# A nanobody against a helix and a strand

A leucine on a target helix, with a β-strand running alongside, is the meeting point for side chains from two loops of the starting nanobody. The target is a DUF4222 domain-containing protein from Pantoea.

Target sequence: MTKETDRLSQALLRRHGIGVRQKRIHFRGRDLLFQLRNARYDVFNGDRCIATVETNNIHDAIKQFKALDTPVEK

Starting nanobody: EVQLVESGGGLVQPGRSLTLSCAASGFPSRGYVNGWYRQAPGKQRELVAAIYLGATKYADSVKGRFTISRDNAKNSIYLQMNSLRPEDTALYYCAATYPGSGPKVTYWGQGTQVTVSS

This is the structural model for those sequences.
């Protein structure tokens, strides 16, 4: 695999959400940062890590986090 | 005949470890948000940890000490509890919540007691 081919392949993967290093979203009144680290996302509210998602695909990470972060009645 | 059955609770000294297990039957746990909750005497039940597919979250008071995991082949959910403290003393419940259904827990277990005392 050439260096040129590797760069194009990674650019294509990032276009489909794979290997995206950071993404910010607004969800349930919070500005959250998804940060890729060691092939997983840490989800931050400010400086607090509030969740982790075992995926390197940002679209999957956001979907799984939103399902996990459902409020629970007391 | 849906059931969640917790086990692994007991009396331990501070600084020790316990592993809680939750056996699910009658439904596939991987389709739900699985959680561990705890309730200490005189307090409200609180979320300790939750897992959905590859996503996890923890209460601040247990972060770095507790680890939630799931074994889909055994249809079981686990809570590894390290560096236990007296304030971790509580009745621990396994729970399953349908993803996207809002805050209502769909299934509760019966609970297993964890007591951390000298």
């Amino acid at each position: 695999m050439t260096k040129e081919t590797d760069r194009l392949s990674q650019a294509l993967l990032r276009r489909h959400g794979i290997g995206v290093r950071q993404k910010r979203i607004h969800f349930r009144g919070r500005d959250l940062l998804f940060q890729l680290r060691n092939a997983r996302y840490d989800v931050f509210n400010g400086d607090r890590c509030i969740a982790t998602v075992e995926t390197n695909n940002i679209h999957d990470a956001i979907k799984q986090f939103k399902a996990l972060d459902t409020p629970v009645e007391k | 005949e849906v059931q969640l059955v917790e086990s692994g609770g007991g009396l331990v000294q501070p600084g020790r470890s316990l592993t809680l297990s939750c056996a699910a039957s009658g439904f596939p746990s991987r389709g739900y948000v699985n959680g561990w909750y705890r309730q200490a005497p005189g307090k409200q039940r609180e979320l300790v940890a939750a897992i959905y597919l590859g996503a996890t979250k923890y209460a601040d008071s247990v972060k770095g000490r507790f680890t939630i995991s799931r074994d889909n082949a055994k249809n079981s959910i686990y809570l590894q509890m390290n560096s236990l403290r007296p304030e971790d003393t509580a009745l621990y419940y396994c729970a399953a919540t349908y993803p996207g259904s809002g805050p209502k827990v769909t299934y509760w277990g019966q609970g297993t007691q964890v007591t951390v005392s000298s």

Numbering is sequential along each chain and follows no antibody scheme. All structures and outcomes here are computed, and none is confirmed by experiment.

The leucine is target L68, touched by binder V33 in CDR1 and Y52, A55 and K57 in CDR2. The CDR2 backbone pairs with the target strand at T52 and E54. Each mutant is built on, and compared with, the working design, meaning the best so far.

## CDR3 and the target's tail

The first mutant combines G102S and P103D. Binder G102 grazes target T70, while P103 rests against target P71, V72 and E73 and shares a backbone hydrogen bond with E73. Predicted binding is about the same, and the working design stays. Both new residues touch the tail only lightly, so the proline's contacts appear dispensable.

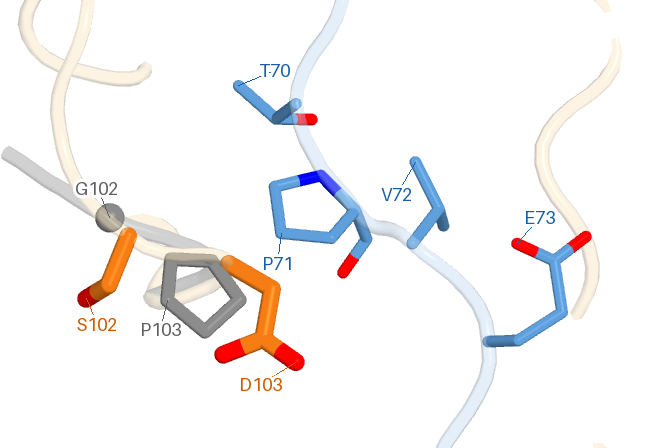
P103D and G102S, with old side chains gray, new ones orange, and target T70, P71, V72 and E73 blue. Dashes in these pictures mark polar contacts in a single prediction; the description keeps to bonds found in a majority of the models.

Next, P103D replaces that proline alongside L53E, whose leucine lies against target Q64. Predicted affinity rises, and both substitutions are carried forward. E53 still meets Q64, D103 only brushes target T70, and binder Y37 and T56 lose a contact with target V72 and a side-chain hydrogen bond to T52, respectively. These contacts do not explain the gain.

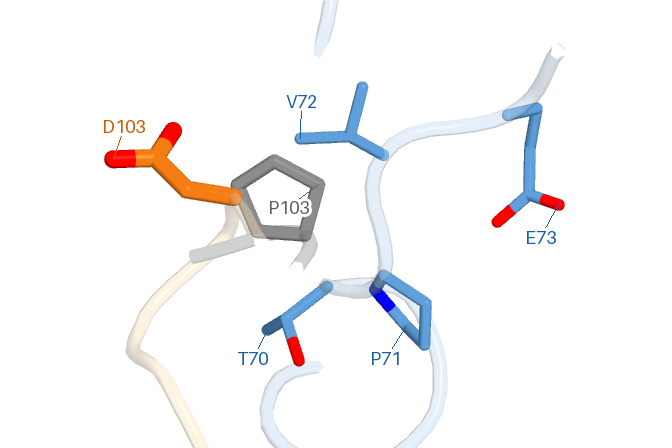
P103D beside target T70, P71, V72 and E73.

G102P replaces a glycine that skims target R28, T70 and P71. The predicted effect is neutral, and glycine stays. The proline settles against P71 and binder V105 gains a backbone hydrogen bond to target E73, suggesting that extra contact with the tail is worth little.

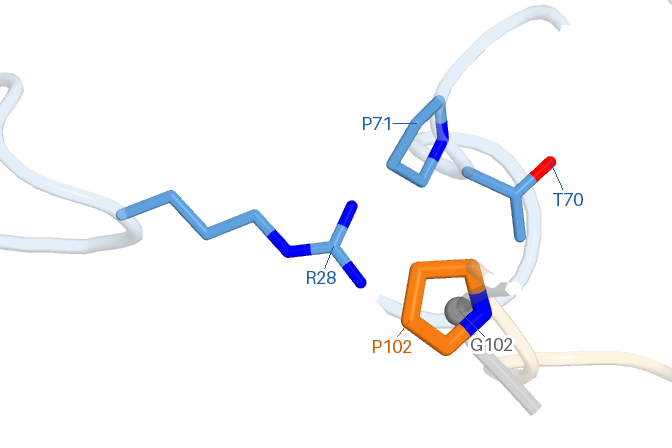
G102P with target R28, T70 and P71.

## The helix face and its flanking loops

E53M and A55Q alter neighboring parts of CDR2: E53 touches target Q64, and A55 nestles among target V53, Q64 and L68. This mutant is far less likely to bind, by the model, which cannot place it reliably. Glutamine may be too large for the space between strand and helix, though its effect is not isolated.

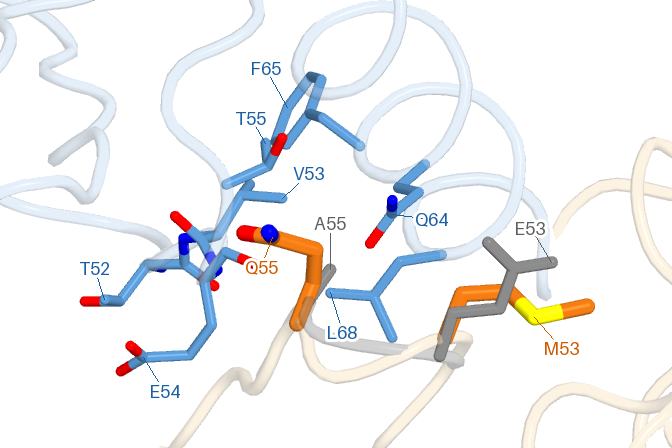
A55Q and E53M laid onto the earlier pose, near target V53, Q64, F65 and L68.

E53G removes the side chain lying against target Q64, and G102S adds one where glycine skims R28, T70 and P71. Predicted affinity holds roughly level, and neither is kept. G53 hardly reaches Q64, while S102 leans on P71. Glutamate therefore seems inessential at position 53.

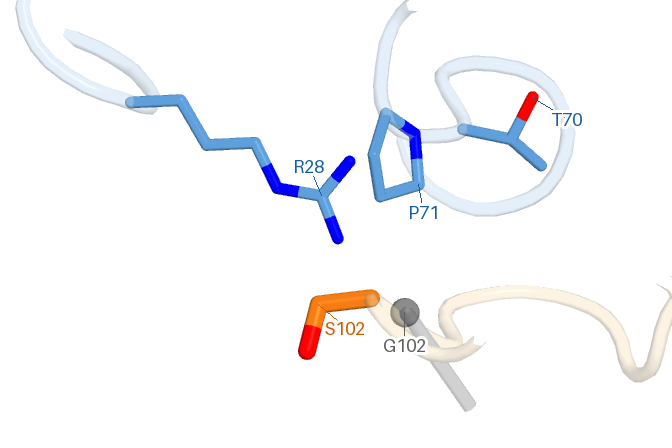
G102S among target R28, T70 and P71.

V33L enlarges a valine resting on target L68, while D103I replaces an aspartate that brushes T70. Predicted binding is much weaker, and no dependable complex emerges. A longer side chain at position 33 may crowd the helix, but the isoleucine could also contribute.

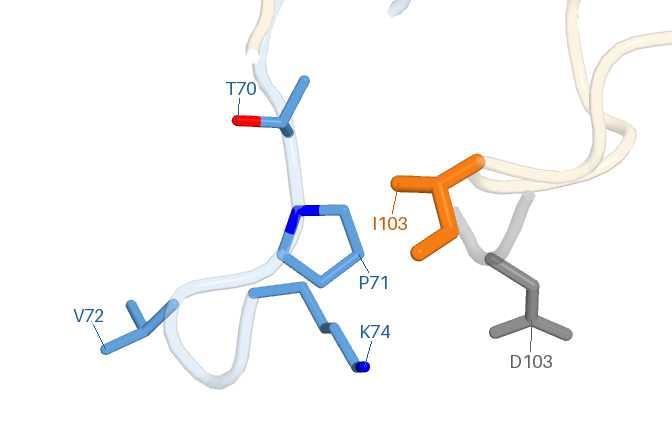
D103I with target T70, P71, V72 and K74.

G54P comes with D103K. The backbone of G54 hydrogen-bonds to target E54 and Q64, whereas D103 has only its light touch on T70. The predicted effect is negative. The nanobody docks differently: P54 holds no steady contact, and K103 lies against target T55 and Q64, with a backbone hydrogen bond to Q64. Proline lacks an amide hydrogen and restricts the backbone, which may spoil the strand pairing.

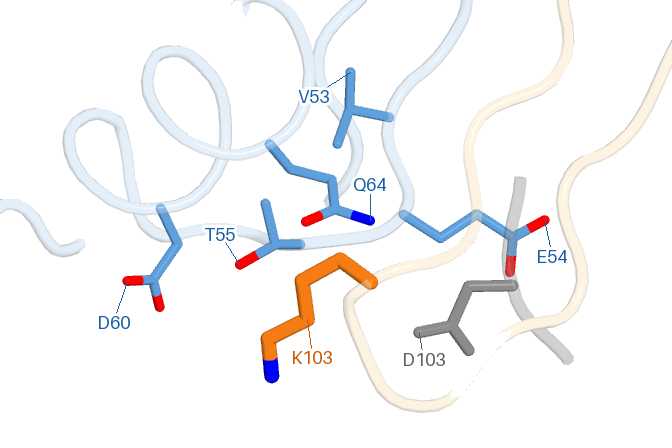
D103K near target E54, T55 and Q64, with the old binder laid onto the new pose.

G102H puts a polar ring where glycine grazes target R28, T70 and P71. Predicted binding is essentially unchanged, so the substitution is left behind. Histidine contacts R28 and P71 and hydrogen-bonds to R28. Such a bond may merely repay the cost of displacing water from both partners.

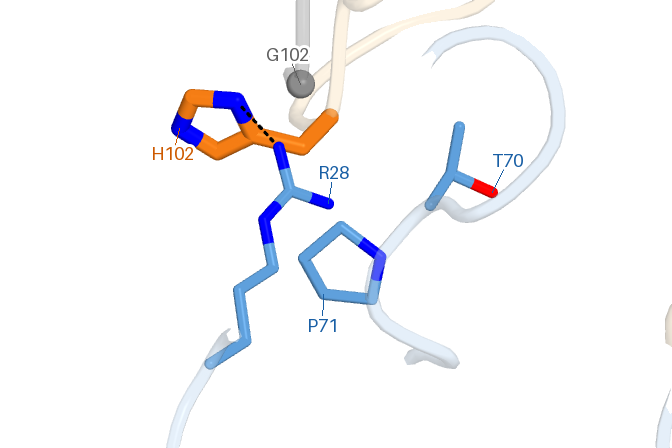
G102H beside target R28, T70 and P71.

V33M and P99L change two binder residues that sit on the helix, at target L68 and A67 respectively. Predicted affinity falls steeply, leaving no trustworthy pose. Methionine may overfill the valine's space, or losing proline may loosen CDR3; the pair cannot separate these explanations.

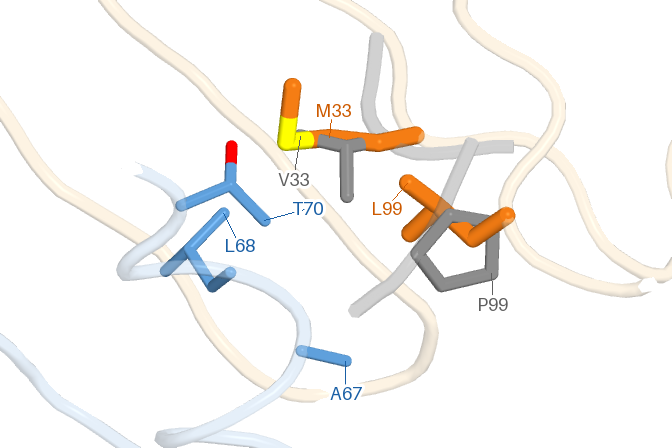
V33M and P99L with target A67, L68 and T70.

## CDR2 between strand and helix

G54N adds a side chain to the glycine bonded to target E54 and Q64, and D103G removes the one brushing T70. The mutant is predicted to bind more tightly and becomes the working design. N54 preserves the backbone bonds and also packs against E54, while G103 grazes T70 and P71. The added packing may help, as may shedding a charge with no partner.

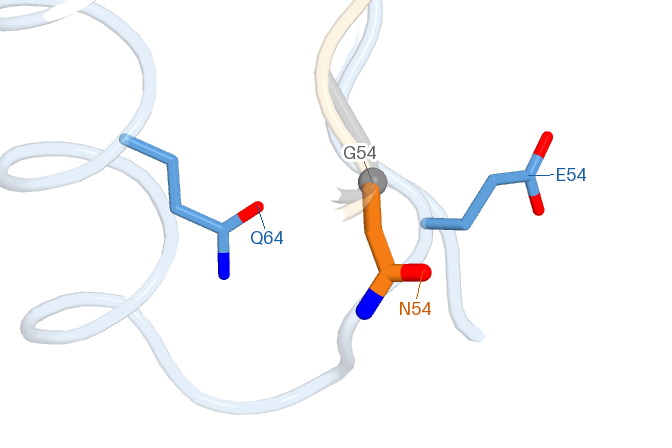
G54N with target E54 and Q64.

Y52D replaces a tyrosine spread over target Q64, A67 and L68, and N54P replaces the asparagine bonded to E54 and Q64. The predicted effect is strongly negative, with no reliable placement of the nanobody. Either could be responsible: aspartate brings charge to a largely nonpolar patch, and proline again threatens the backbone pairing.

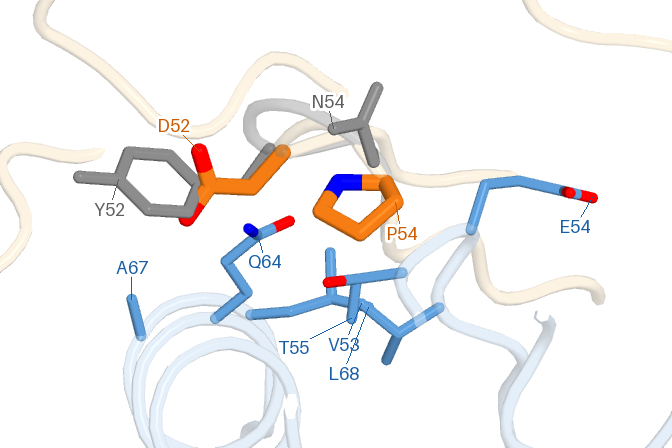
N54P and Y52D laid onto the earlier pose, near target E54, Q64, A67 and L68.

Y52L changes the same tyrosine, together with G102E at a glycine now skimming target R28 and P71. Predicted binding is far weaker. Leucine reaches A67 and L68 but misses Q64, and E102 scarcely meets P71. Hydrogen bonds from binder E53 to target Q64 and from binder K57 to target T70 disappear.

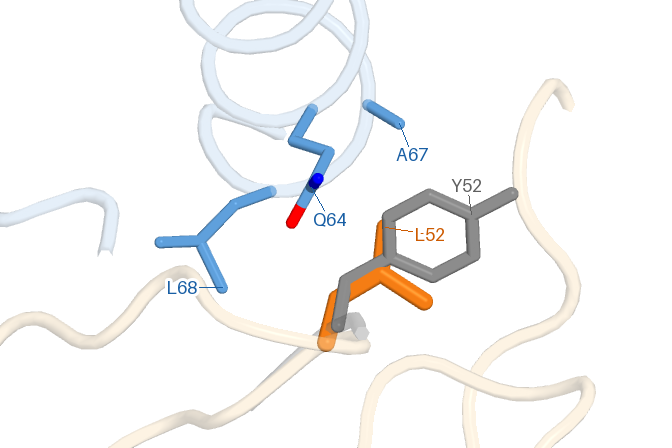
Y52L against target Q64, A67 and L68.

Y52L is then paired with T56V, at a threonine whose backbone bonds to that of target T52. Again predicted affinity falls sharply. V56 retains that bond, but L52 covers only A67 and L68, and binder K57 loses its bond to T70. As the shared substitution, Y52L is the likely cause in both mutants, suggesting that a smaller aliphatic group cannot stand in for the broad ring.

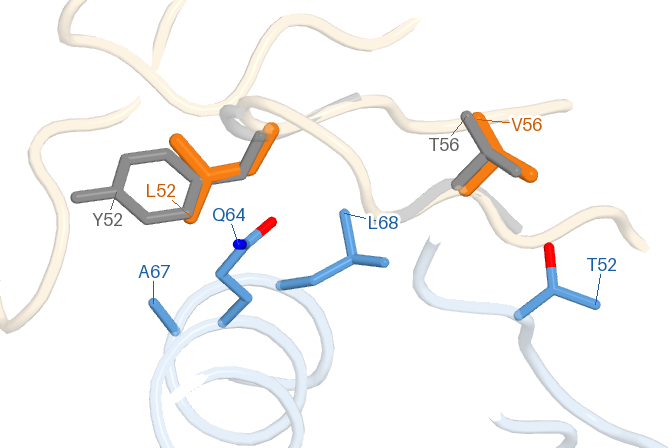
Y52L and T56V with target T52, Q64, A67 and L68.

A55Y accompanies G102Q. A55 tucks against target V53 and Q64, with a backbone hydrogen bond to Q64, and G102 skims R28 and P71. By the model, this mutant is much less likely to bind, and its pose is uncertain. Since position 102 tolerates several other residues, the bulky ring at 55 is the stronger suspect.

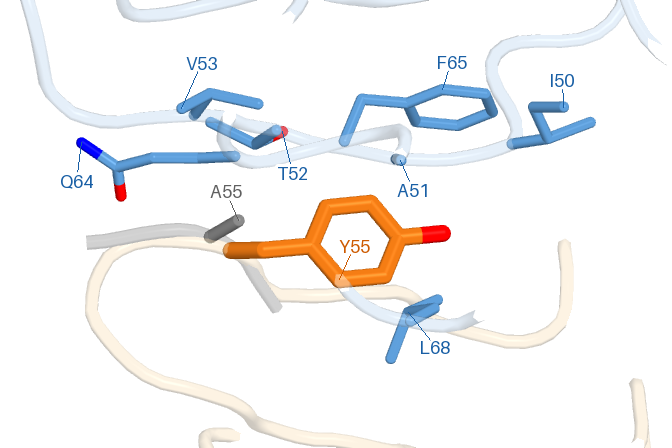
A55Y among target V53, Q64, F65 and L68.

V33M and A55H enlarge the valine on target L68 and the alanine against V53 and Q64. The mutant is predicted to bind far more weakly. No convincing complex forms, which fits tight space at either position without showing which matters more.

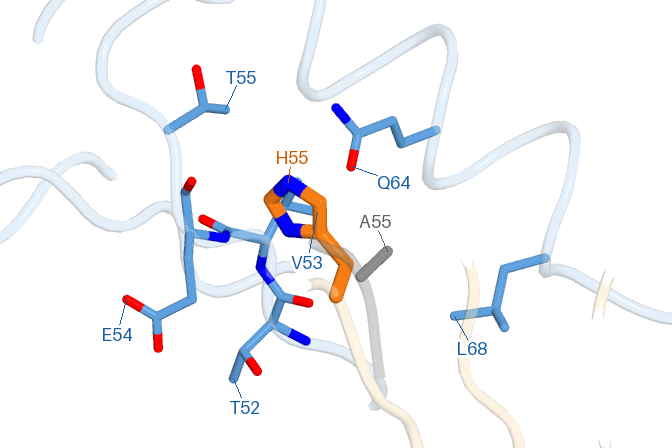
A55H laid onto the earlier pose, near target V53, Q64 and L68.

## Around target T52

T56W alone replaces the threonine paired through its backbone with target T52. The predicted effect is positive, and tryptophan joins the working design. The backbone bond survives, and W56 now lies across target R40, T52 and E54. Its broad ring probably covers the nonpolar portions of these polar side chains. Elsewhere, binder E53 loses its hydrogen bond to target Q64, and binder K63 no longer sits close to the like charge of target R48.

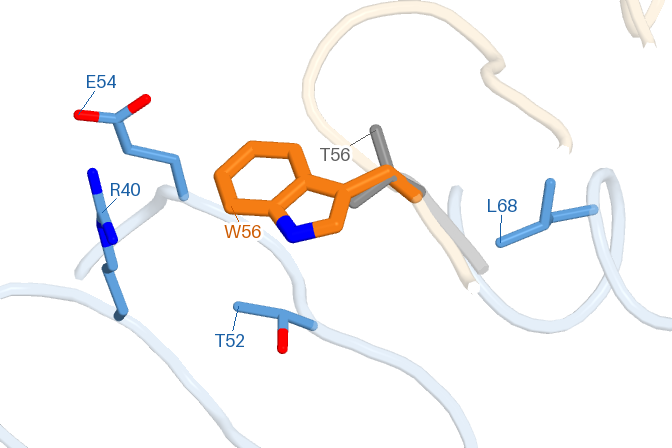
T56W with target R40, T52, E54 and L68.

A50V and A55T add branches to two alanines: A50 just reaches target L68, and A55 sits against V53 and Q64. Predicted binding is much weaker. V50 now presses on L68, while T55 contacts V53, Q64 and L68 and hydrogen-bonds to the T52 backbone. Binder K57 leaves target A51, gaining a salt bridge to D69 but approaching the positive R30. The added bulk may distort a close fit despite the new contacts.

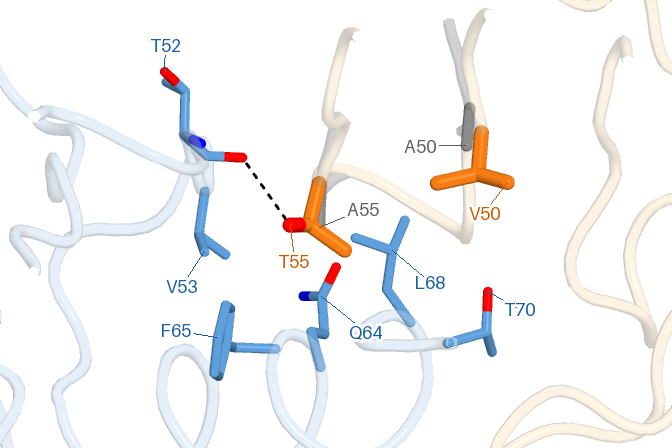
A55T and A50V near target T52, V53, Q64 and L68.

## What the target wants

The best design overall carries L53E, G54N, T56W and P103G relative to the start, and is predicted to bind far more tightly.

Final nanobody: EVQLVESGGGLVQPGRSLTLSCAASGFPSRGYVNGWYRQAPGKQRELVAAIYENAWKYADSVKGRFTISRDNAKNSIYLQMNSLRPEDTALYYCAATYPGSGGKVTYWGQGTQVTVSS

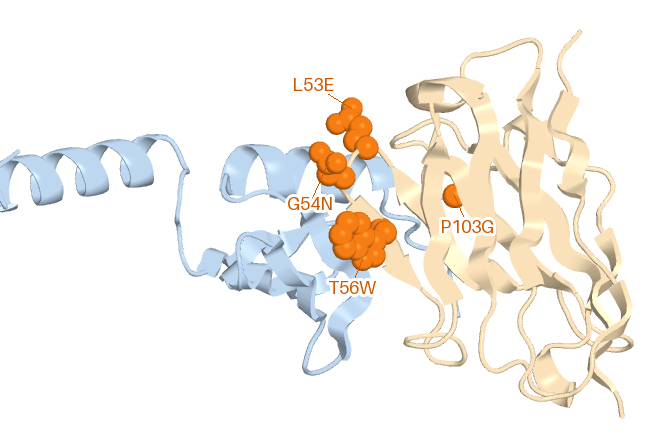
The final complex, with the target pale blue, the binder pale orange and side chains that differ from the start as orange spheres.

The predictions favor an interface carried by CDR2, with binder positions 54 and 56 paired through their backbones to target E54 and T52. Asparagine suits 54, and tryptophan at 56 is the one gain traced to a single substitution. Against the helix, the model prefers tyrosine at 52, a compact valine at 33 and alanines at 50 and 55, although this evidence comes from paired substitutions. Binder K57 and P99 add packing on target L68 and A67 respectively, and the G100 backbone bonds to target R28 and A67.

Binder positions 53, 102 and 103 appear more permissive, and extra contact with the tail brings little predicted benefit. The predictions argue against proline at 54, loss of the ring at 52, and larger residues at 33 or 55. They favor placing bulk over the target's strand while keeping side chains small where strand meets helix.